# Refining a minibinder against a Haloarcula tRNA deaminase

The surface covered by this binder lies on tRNA(adenine(34)) deaminase from Haloarcula, where helices and neighboring loops present a mixture of nonpolar and charged side chains. All structures here were modeled, and every effect on binding is a prediction rather than a measurement.

Target sequence: MPVSAFDEFDHEAHMQRAFERARAAVDRSDRPFGSVLVRDDEIVMEASNRVRTESDVRRHPELQLAHRAMRECDSDEPAEIVLYTSTEPCPMCAGGLRYAGLGKVVYSVSSEEMNRFSGHEVSVRSGQILSGVTEVVGPICQ

Starting binder, 70 residues: MSSSSSFTKRIVAFKIELYLEEVKANGGTTPEESIEEALDRLLERYGLEDDPEVRKLAEKAKKALRERRR

Predicted complex (target, then binder):
């Protein structure tokens, strides 16, 4: 399903807010991941990584936001929502986003880039998990 | 989706920050020279190797990586 007027959204502003959330995570001694949910070009929710400080693998920002969207949105509303996230969702988060039914995901840093530095190789890409439900857009500006 | 010079610089600045933080979290198993090379290639990829603001950020990251070994 298309997100209405997506091409007209302020992608830069939304991605910069995701970066700010990632920096907030670092200030807390969590890893540098941040995300926002956008509807009709307006940020409606935001989250940052809290995995280390909360000792909980589920506390990736993408999964936090998928969970909140399912709880707080009308049943057809998630298809009009775009997730802007600093880094391509891992397989756990992509699974959550798929079941939440979000319309699009936009990311800046790919899993391929992250694999070079994380010491792990994540071979399952988010587009494989999200195929047919959520359009994946990224890396932006590359 | 088109990019501006300012937006592209912000993306690259964030990637520099992210690379440094992930290496620190990884416990230093990635060779320092490999990371510094990746930073140089990042700047080249975006045409920012001569941008003074971005170069300063990249050099700061390289210095932090070198000092971590001591």
């Amino acid at each position: 399903m298309p997100v209405s007027a997506f091409d007209e959204f302020d992608h830069e502003a939304h991605m910069q807010r995701a970066f700010e959330r990632a920096r907030a995570a670092v200030d807390r001694s969590d890893r540098p991941f941040g995300s926002v949910l956008v509807r009709d070009d307006e940020i409606v929710m935001e989250a940052s990584n809290r995995v280390r400080t909360e000792s909980d693998v589920r506390r990736h920002p993408e999964l936090q936001l998928a969970h909140r969207a399912m709880r707080e949105c009308d049943s057809d509303e998630p298809a009009e929502i775009v997730l802007y996230t600093s880094t391509e969702p891992c397989p756990m988060c992509a699974g959550g986003l798929r079941y939440a039914g979000l319309g699009k995901v936009v990311y800046s840093v790919s899993s391929e880039e992250m694999n070079r530095f994380s010491g792990h190789e994540v071979s399952v890409r988010s587009g494989q998990i999200l195929s047919g439900v959520t359009e994946v857009v990224g890396p932006i500006c590359q | 989706m088109s990019s501006s010079s300012s937006f592209t610089k912000r993306i690259v600045a964030f990637k520099i920050e992210l690379y440094l933080e992930e290496v620190k979290a990884n416990g230093g198993t990635t060779p320092e020279e490999s990371i510094e090379e990746a930073l140089d290639r990042l700047l080249e990829r975006y045409g920012l190797e001569d941008d003074p603001e971005v170069r300063k950020l990249a050099e700061k990251a390289k210095k932090a990586l070198r000092e971590r070994r001591r």

The binder's first helix initially ran from target M15, F19 and I140 past V109 toward P32, while its second helix lay against target F117. Each variant was built on the best design so far, called the reference, and compared with it. Swaps were carried forward only when a variant became the new reference, and they always name binder residues.

## 1. R10->M + E22->V

Binder R10 rested on target Q16, while binder E22 formed a salt bridge with target R31 and touched M114. My read on this pair was a probable gain in affinity, and it became the reference.

The methionine spread across target E12, M15, Q16 and F19, and the valine met target F117 and S118. Binder S6 also gained a hydrogen bond to target E12. Added nonpolar contact may have outweighed the lost salt bridge, though neither swap was tested alone.

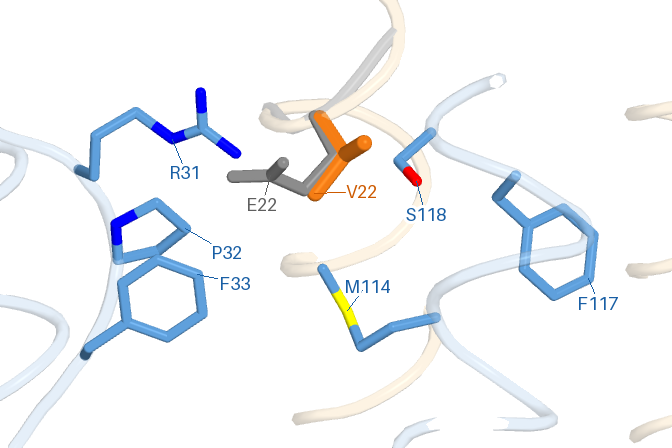
E22->V near target R31, M114, F117 and S118, with the old side chain gray, the new one orange and target residues blue. Each close-up shows one of several predicted models, with close polar atoms joined by dashes; the description keeps to bonds found in a majority of the models.

## 2. I11->N + Y46->A

Binder I11 sat against target F19, I140 and C141, and binder Y46 against target Q142. This variant's predicted affinity sank below the reference.

Asparagine made a hydrogen bond to target S108 but let go of I140, and alanine kept no stable contact. A polar amide probably suited this greasy patch poorly, although removing the tyrosine could also have mattered.

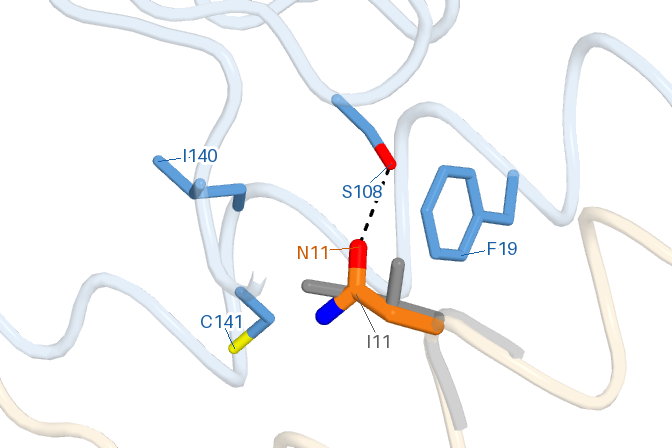
I11->N with target F19, S108, I140 and C141.

## 3. F14->E + L18->I + Y19->L

Binder F14 touched target F19, A22 and S86, and binder L18 touched target P32, V109 and M114. Binder Y19 hydrogen-bonded to target E113 and leaned on F117. With these swaps in place, the target was predicted to be engaged better, so all three were carried forward.

Glutamate kept contact with target F19 and formed a salt bridge with R23. Isoleucine traded target M114 for F19, while leucine lay across target V109, E113 and F117. Binder K15 gained a hydrogen bond to the backbone of target S108. Charge pairing and a closer aliphatic fit plausibly shared the credit.

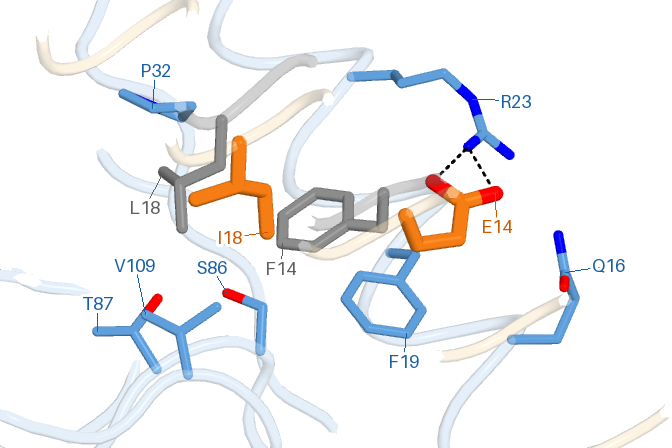
L18->I and F14->E among target F19, R23, P32 and V109.

## 4. E14->A + E21->M + L42->F + R45->G

Binder E14 and R45 formed salt bridges with target R23 and E113, respectively. Binder E21 rested on target V26 and P32, and binder L42 grazed target E113. I read this combination as a large predicted loss in affinity.

The binder could not be placed reliably, so its new contacts were unknown. Removing both charge pairs was one plausible cause, and glycine may also have loosened the second helix.

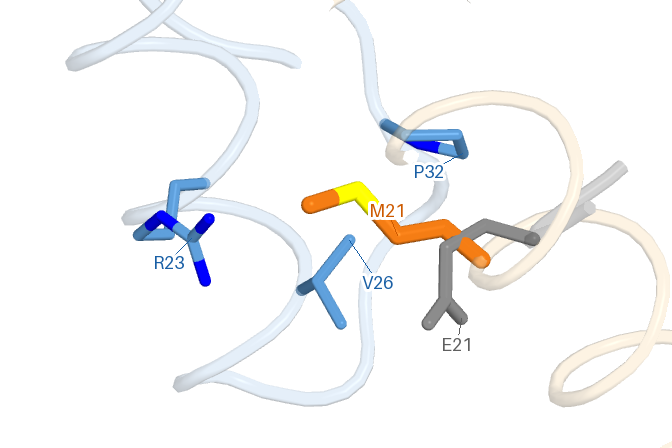
E21->M beside target R23, V26 and P32.

## 5. M1->N + I11->N

Binder M1 touched target H11, and binder I11 nestled among target M15, F19 and I140. The variant's modeled affinity fell far below the reference.

The first asparagine had no lasting contact, while the second exchanged its nonpolar partners for a hydrogen bond to target S108. Binder M10 also lost target F19. A hydrogen bond was probably poor compensation for disrupting this hydrophobic cluster.

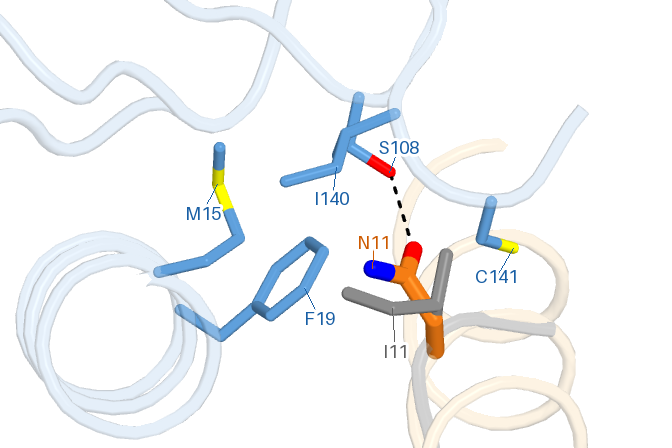
I11->N amid target M15, F19, S108 and I140.

## 6. T8->V + I11->L + A25->M + T30->I

Binder T8 touched target C141, and binder I11 met target M15, F19 and I140. Binder A25 brushed target R31, while binder T30 hydrogen-bonded to the backbone of target G119. With these swaps, predicted engagement was much poorer than with the reference.

Valine kept target C141, leucine traded M15 for C141, and methionine settled on target R31. Isoleucine lay along target F117, S118 and G119 but could not make threonine's hydrogen bond. That loss or the altered shape at position 11 may have hurt, but the contacts did not clearly explain so large a drop.

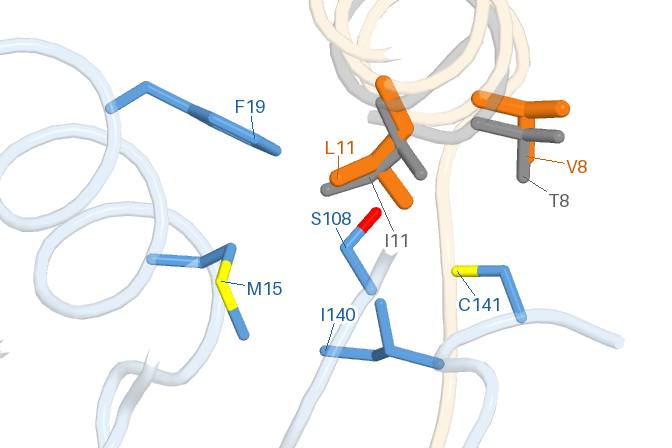
I11->L and T8->V near target M15, F19, I140 and C141.

## 7. E21->D + L39->Y + L42->Y

Binder E21 lay on target V26 and P32, binder L39 met target F117, and binder L42 only skimmed target E113. My reading of the prediction was a steep loss in affinity.

No dependable binding arrangement emerged. Aspartate has less reach than glutamate, and two bulky tyrosines might have crowded the second helix, but both explanations remained guesses.

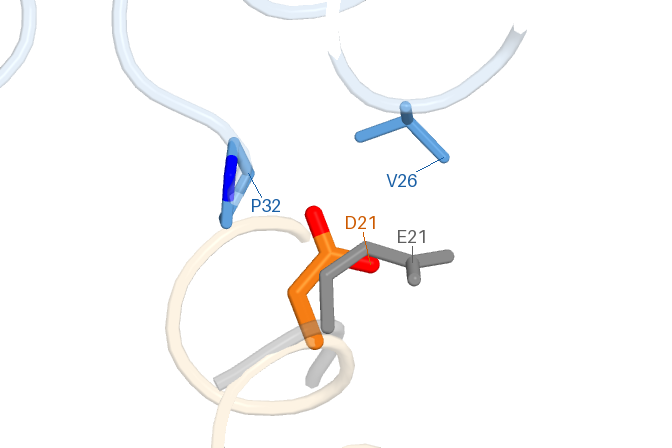
E21->D near target V26 and P32, with the variant overlaid on the reference's pose.

## 8. K15->R + V23->Q + A25->G + R45->Y

Binder K15 touched target V109, bonded to the S108 backbone and paired with E113, as binder R45 also did. Binder V23 met target F117, and binder A25 grazed target R31. This variant's expected affinity dropped well below the reference.

Its placement was too uncertain to show contacts. Arginine preserved lysine's charge but perhaps not its fit, while tyrosine removed another positive partner for target E113.

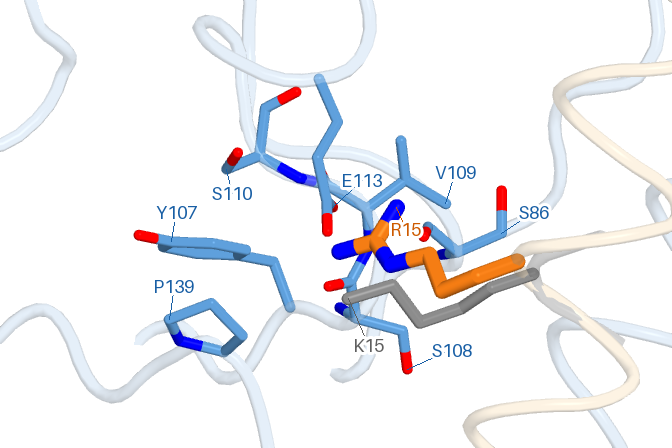
K15->R near target S108, V109 and E113, with the variant overlaid on the reference's pose.

## 9. I11->F + K15->N + I35->A + R45->Y

Binder I11 occupied the patch around target F19, binder I35 leaned on target F117, and binder K15 and R45 both paired with target E113. With this set in place, the target was predicted to be engaged far less well.

Modeling gave no trustworthy position for the binder. Target E113 had lost its positive partners, and the changes in bulk at positions 11 and 35 may have compounded the problem.

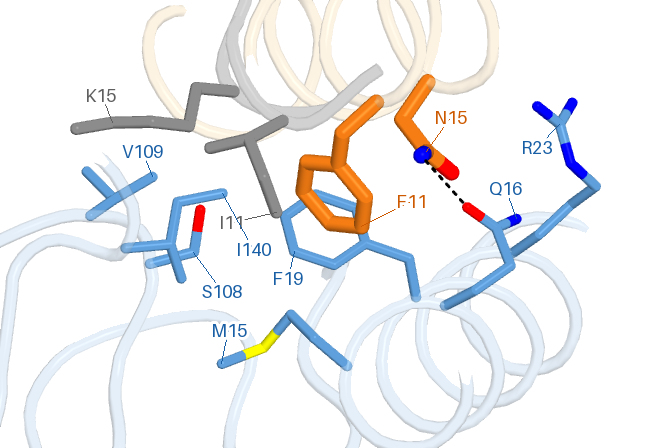
I11->F and K15->N with target M15, F19, S108, V109 and I140.

## 10. E14->D + L19->Q + A38->S + L42->V

Binder E14 paired with target R23, and binder L19 spanned target V109, E113 and F117. Binder A38 touched target R116 and F117, while binder L42 brushed target E113. Here my read was a probable large loss in affinity.

The binder adopted a different pose, with aspartate pairing with target R31 instead. Glutamine and valine touched target F117, and serine had no stable partner. A shorter acid and a more polar face may have failed to hold the earlier arrangement.

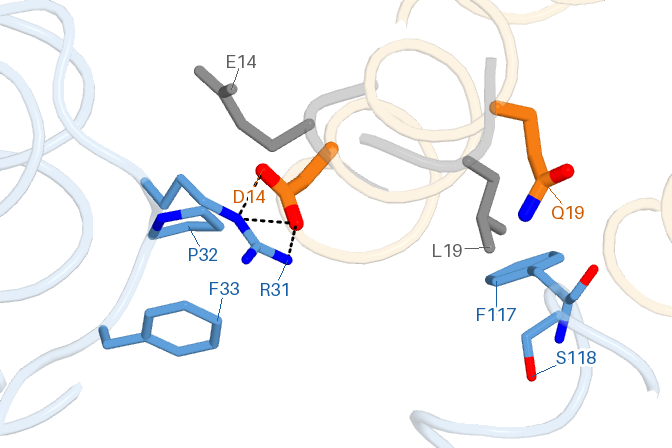
E14->D and L19->Q near target R31, P32 and F117, with the reference binder overlaid on the variant's pose.

## 11. I18->L + L19->A + L42->M

Binder I18 touched target F19, P32 and V109, binder L19 covered target V109, E113 and F117, and binder L42 skimmed target E113. The variant's computed affinity sank far below the reference.

Leucine kept isoleucine's partners, but alanine reached only target F117, which methionine also touched. Binder M10 and I11 both lost target F19. Shrinking position 19 may have left a gap that unsettled the helix farther along.

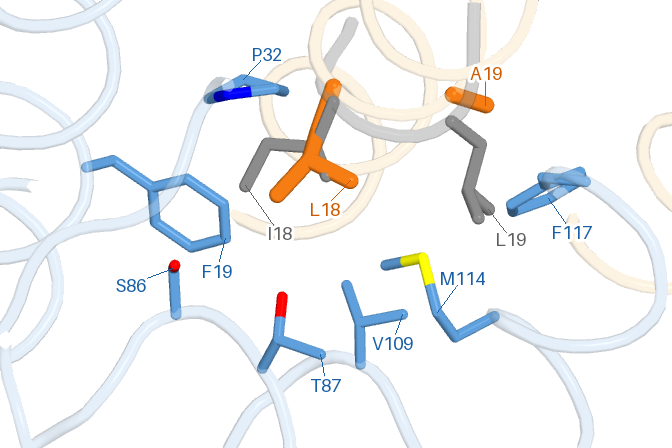
I18->L and L19->A among target F19, P32, V109 and F117.

## 12. I18->L + L19->N + I35->E

Binder I18 and L19 shared target V109, while binder L19 and I35 shared target F117. With these swaps, modeled engagement was much worse than with the reference.

The complex could not be modeled with confidence. An amide and a carboxylate are costly to remove from water, so they probably made poor neighbors for the target's aromatic ring.

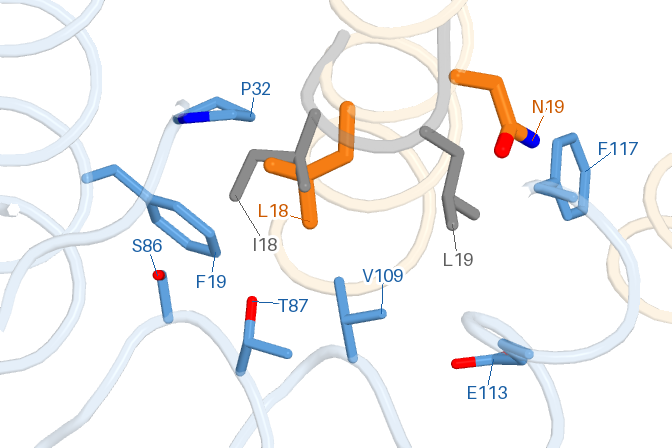
I18->L and L19->N near target P32, V109 and F117, with the variant overlaid on the reference's pose.

## 13. F7->S + N26->E + L39->M

Binder F7 covered target H11, E12, I140 and C141. Binder N26 hydrogen-bonded to the backbone of target S118, and binder L39 touched target F117. I read the result as a major predicted loss in affinity.

Serine offered only a hydrogen bond to target E12. Glutamate gained a salt bridge with target R31 and a hydrogen bond to H120, while methionine kept F117. The new polar links probably could not make up for the missing aromatic ring and backbone bond.

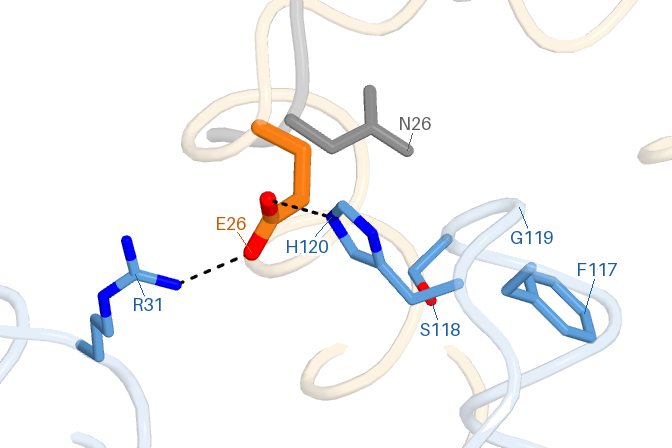
N26->E beside target R31, S118 and H120.

## 14. I11->N + A38->D

Binder I11 contacted target M15, F19 and I140, and binder A38 contacted target R116 and F117. This pair's predicted affinity fell far short of the reference.

Aspartate added a salt bridge with target R116. Asparagine hydrogen-bonded to target S108 and the I140 backbone and touched F19 and C141, but lost M15. Since I11->N had now accompanied losses with three different partners, it was the likelier cause.

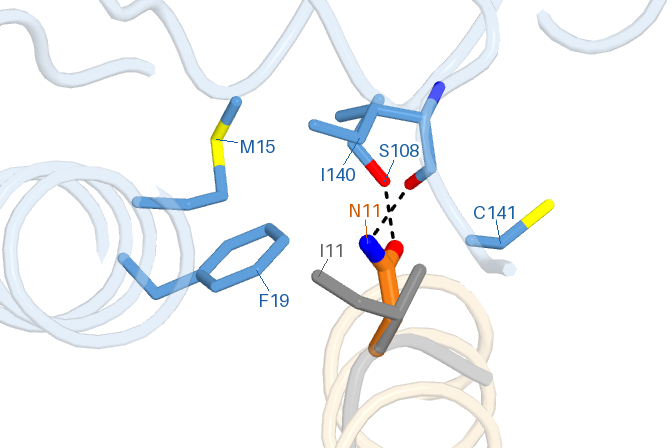
I11->N with target M15, F19, S108, I140 and C141.

## 15. M10->I + V23->I + I35->T

Binder M10 reached target Q16 and F19, while binder V23 and I35 both touched target F117. With this trio in place, the target was expected to be engaged far more weakly.

Positions 23 and 35 kept their contact, but isoleucine at position 10 had no consistent partner. Binder F7 also lost target H11, I140 and C141. Replacing flexible methionine with a shorter, branched side chain may have loosened this end of the interface.

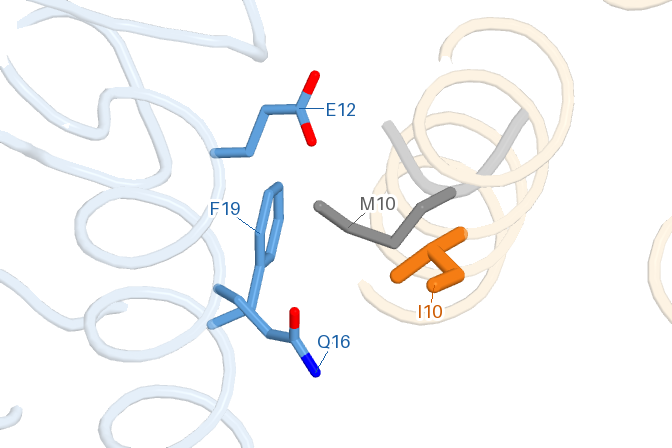
M10->I near target E12, Q16 and F19.

## 16. L19->F + V23->Q + L42->A

Binder L19 and V23 both lay against target F117, with the leucine also reaching V109 and E113. Binder L42 made only glancing contact with target E113. My read was a probable sharp decline in affinity.

No convincing pose was found. Size alone was a doubtful explanation, since position 19 had originally held tyrosine. Polar glutamine beside target F117, or lost support from binder L42, could have contributed.

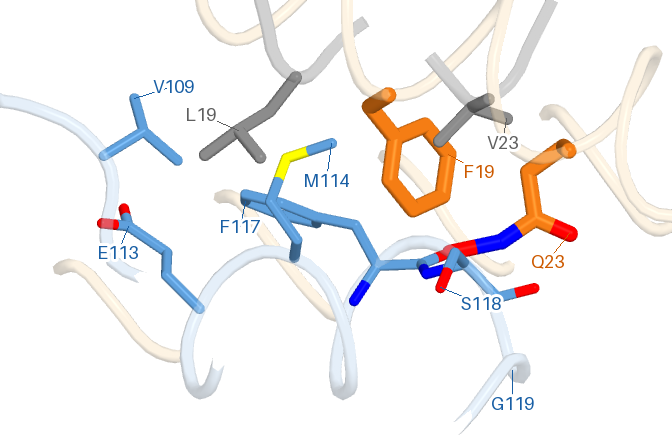
L19->F and V23->Q near target V109, E113 and F117.

## 17. M1->N + S3->Y + A25->M + A38->D

Binder M1 touched target H11, while binder S3 had no stable contact. Binder A25 grazed target R31, and binder A38 met target R116 and F117. The variant's predicted affinity rose above the reference, and all four swaps were kept.

Asparagine gave up target H11, but tyrosine covered it along with I140 and C141. Methionine extended over target D30, R31 and P32, and aspartate paired with target R116. Broader coverage at the edges probably helped. Every swap except S3->Y had appeared in a losing variant, a reminder that a group's outcome does not judge each member.

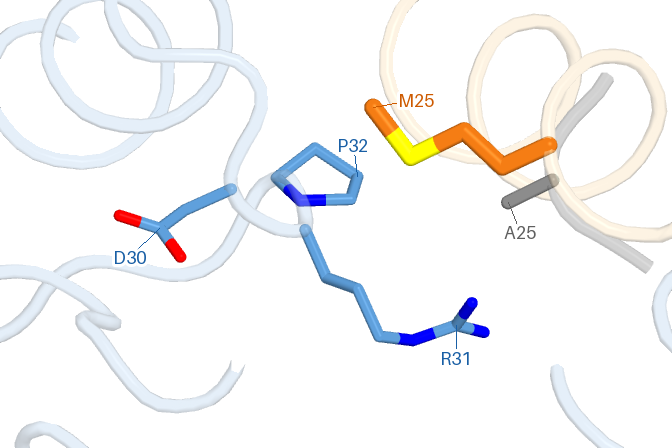
A25->M beside target D30, R31 and P32.

## 18. L19->M + R45->S

Binder L19 spanned target V109, E113 and F117, while binder R45 paired with target E113 and touched Q142. With this pair in place, predicted engagement was worse than with the new reference.

Methionine retained only target F117, and serine hydrogen-bonded to target Q142 but lost the salt bridge. Binder L39 also slipped off target F117. Reduced packing and the missing charge pair could each have contributed.

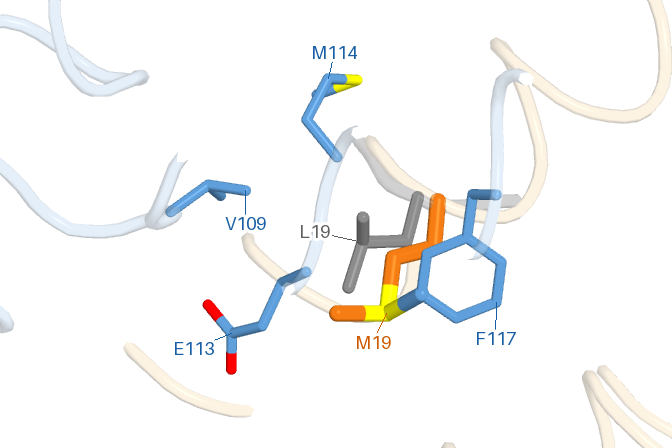
L19->M among target V109, E113, M114 and F117.

## 19. I11->V + K15->N

Binder I11 touched target M15, F19, I140 and C141. Binder K15 lay on target V109, bonded to the S108 backbone and paired with E113. I read this pair as a large predicted loss in affinity.

The binder's position became unreliable. Valine may have underfilled the hydrophobic patch, while asparagine lacked lysine's length and charge, but their effects could not be separated.

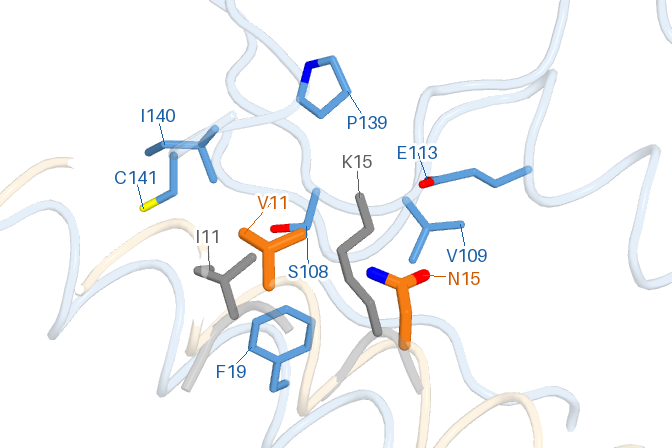
K15->N and I11->V near target F19, S108, E113 and I140, with the variant overlaid on the reference's pose.

## The resulting design

Variant 17 was the overall best, combining its own swaps with those from variants 1 and 3. It had a confidently modeled interface and was predicted to bind far better than the starting design.

Final binder: NSYSSSFTKMIVAEKIEILLEVVKMNGGTTPEESIEEDLDRLLERYGLEDDPEVRKLAEKAKKALRERRR

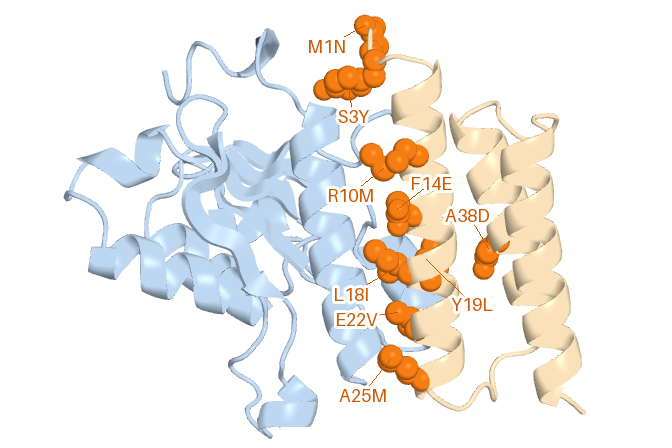
The whole final complex, with the target pale blue, the binder pale orange and side chains that differ from the start shown as orange spheres.

## What this target wants from a binder

The predictions favored a continuous, largely hydrophobic face on the first helix, although swaps always came in groups and individual preferences remained inferences. Binder F7, M10 and I11, joined by Y3 from the preceding loop, covered the target patch around H11, M15, F19, I140 and C141. Farther along, aliphatic I18, L19 and V22 covered target P32, V109, M114 and F117. Binder V23, I35 and L39 added nonpolar contact with target F117, and M25 reached the target loop around R31.

The favored charges were complementary: binder E14 against target R23, binder D38 against target R116, and binder K15 and R45 against target E113. Binder K15 and N26 also supplied hydrogen bonds to the target backbone at S108 and S118.

The predictions argued against small or polar replacements at binder positions 7, 11, 19 and 35, and against removing the positive partners of target E113. Even conservative replacements of binder I11 or L19 appeared only in variants with weaker predicted binding. Overall, the models favored preserving that close-fitting center and adding contacts around its edges.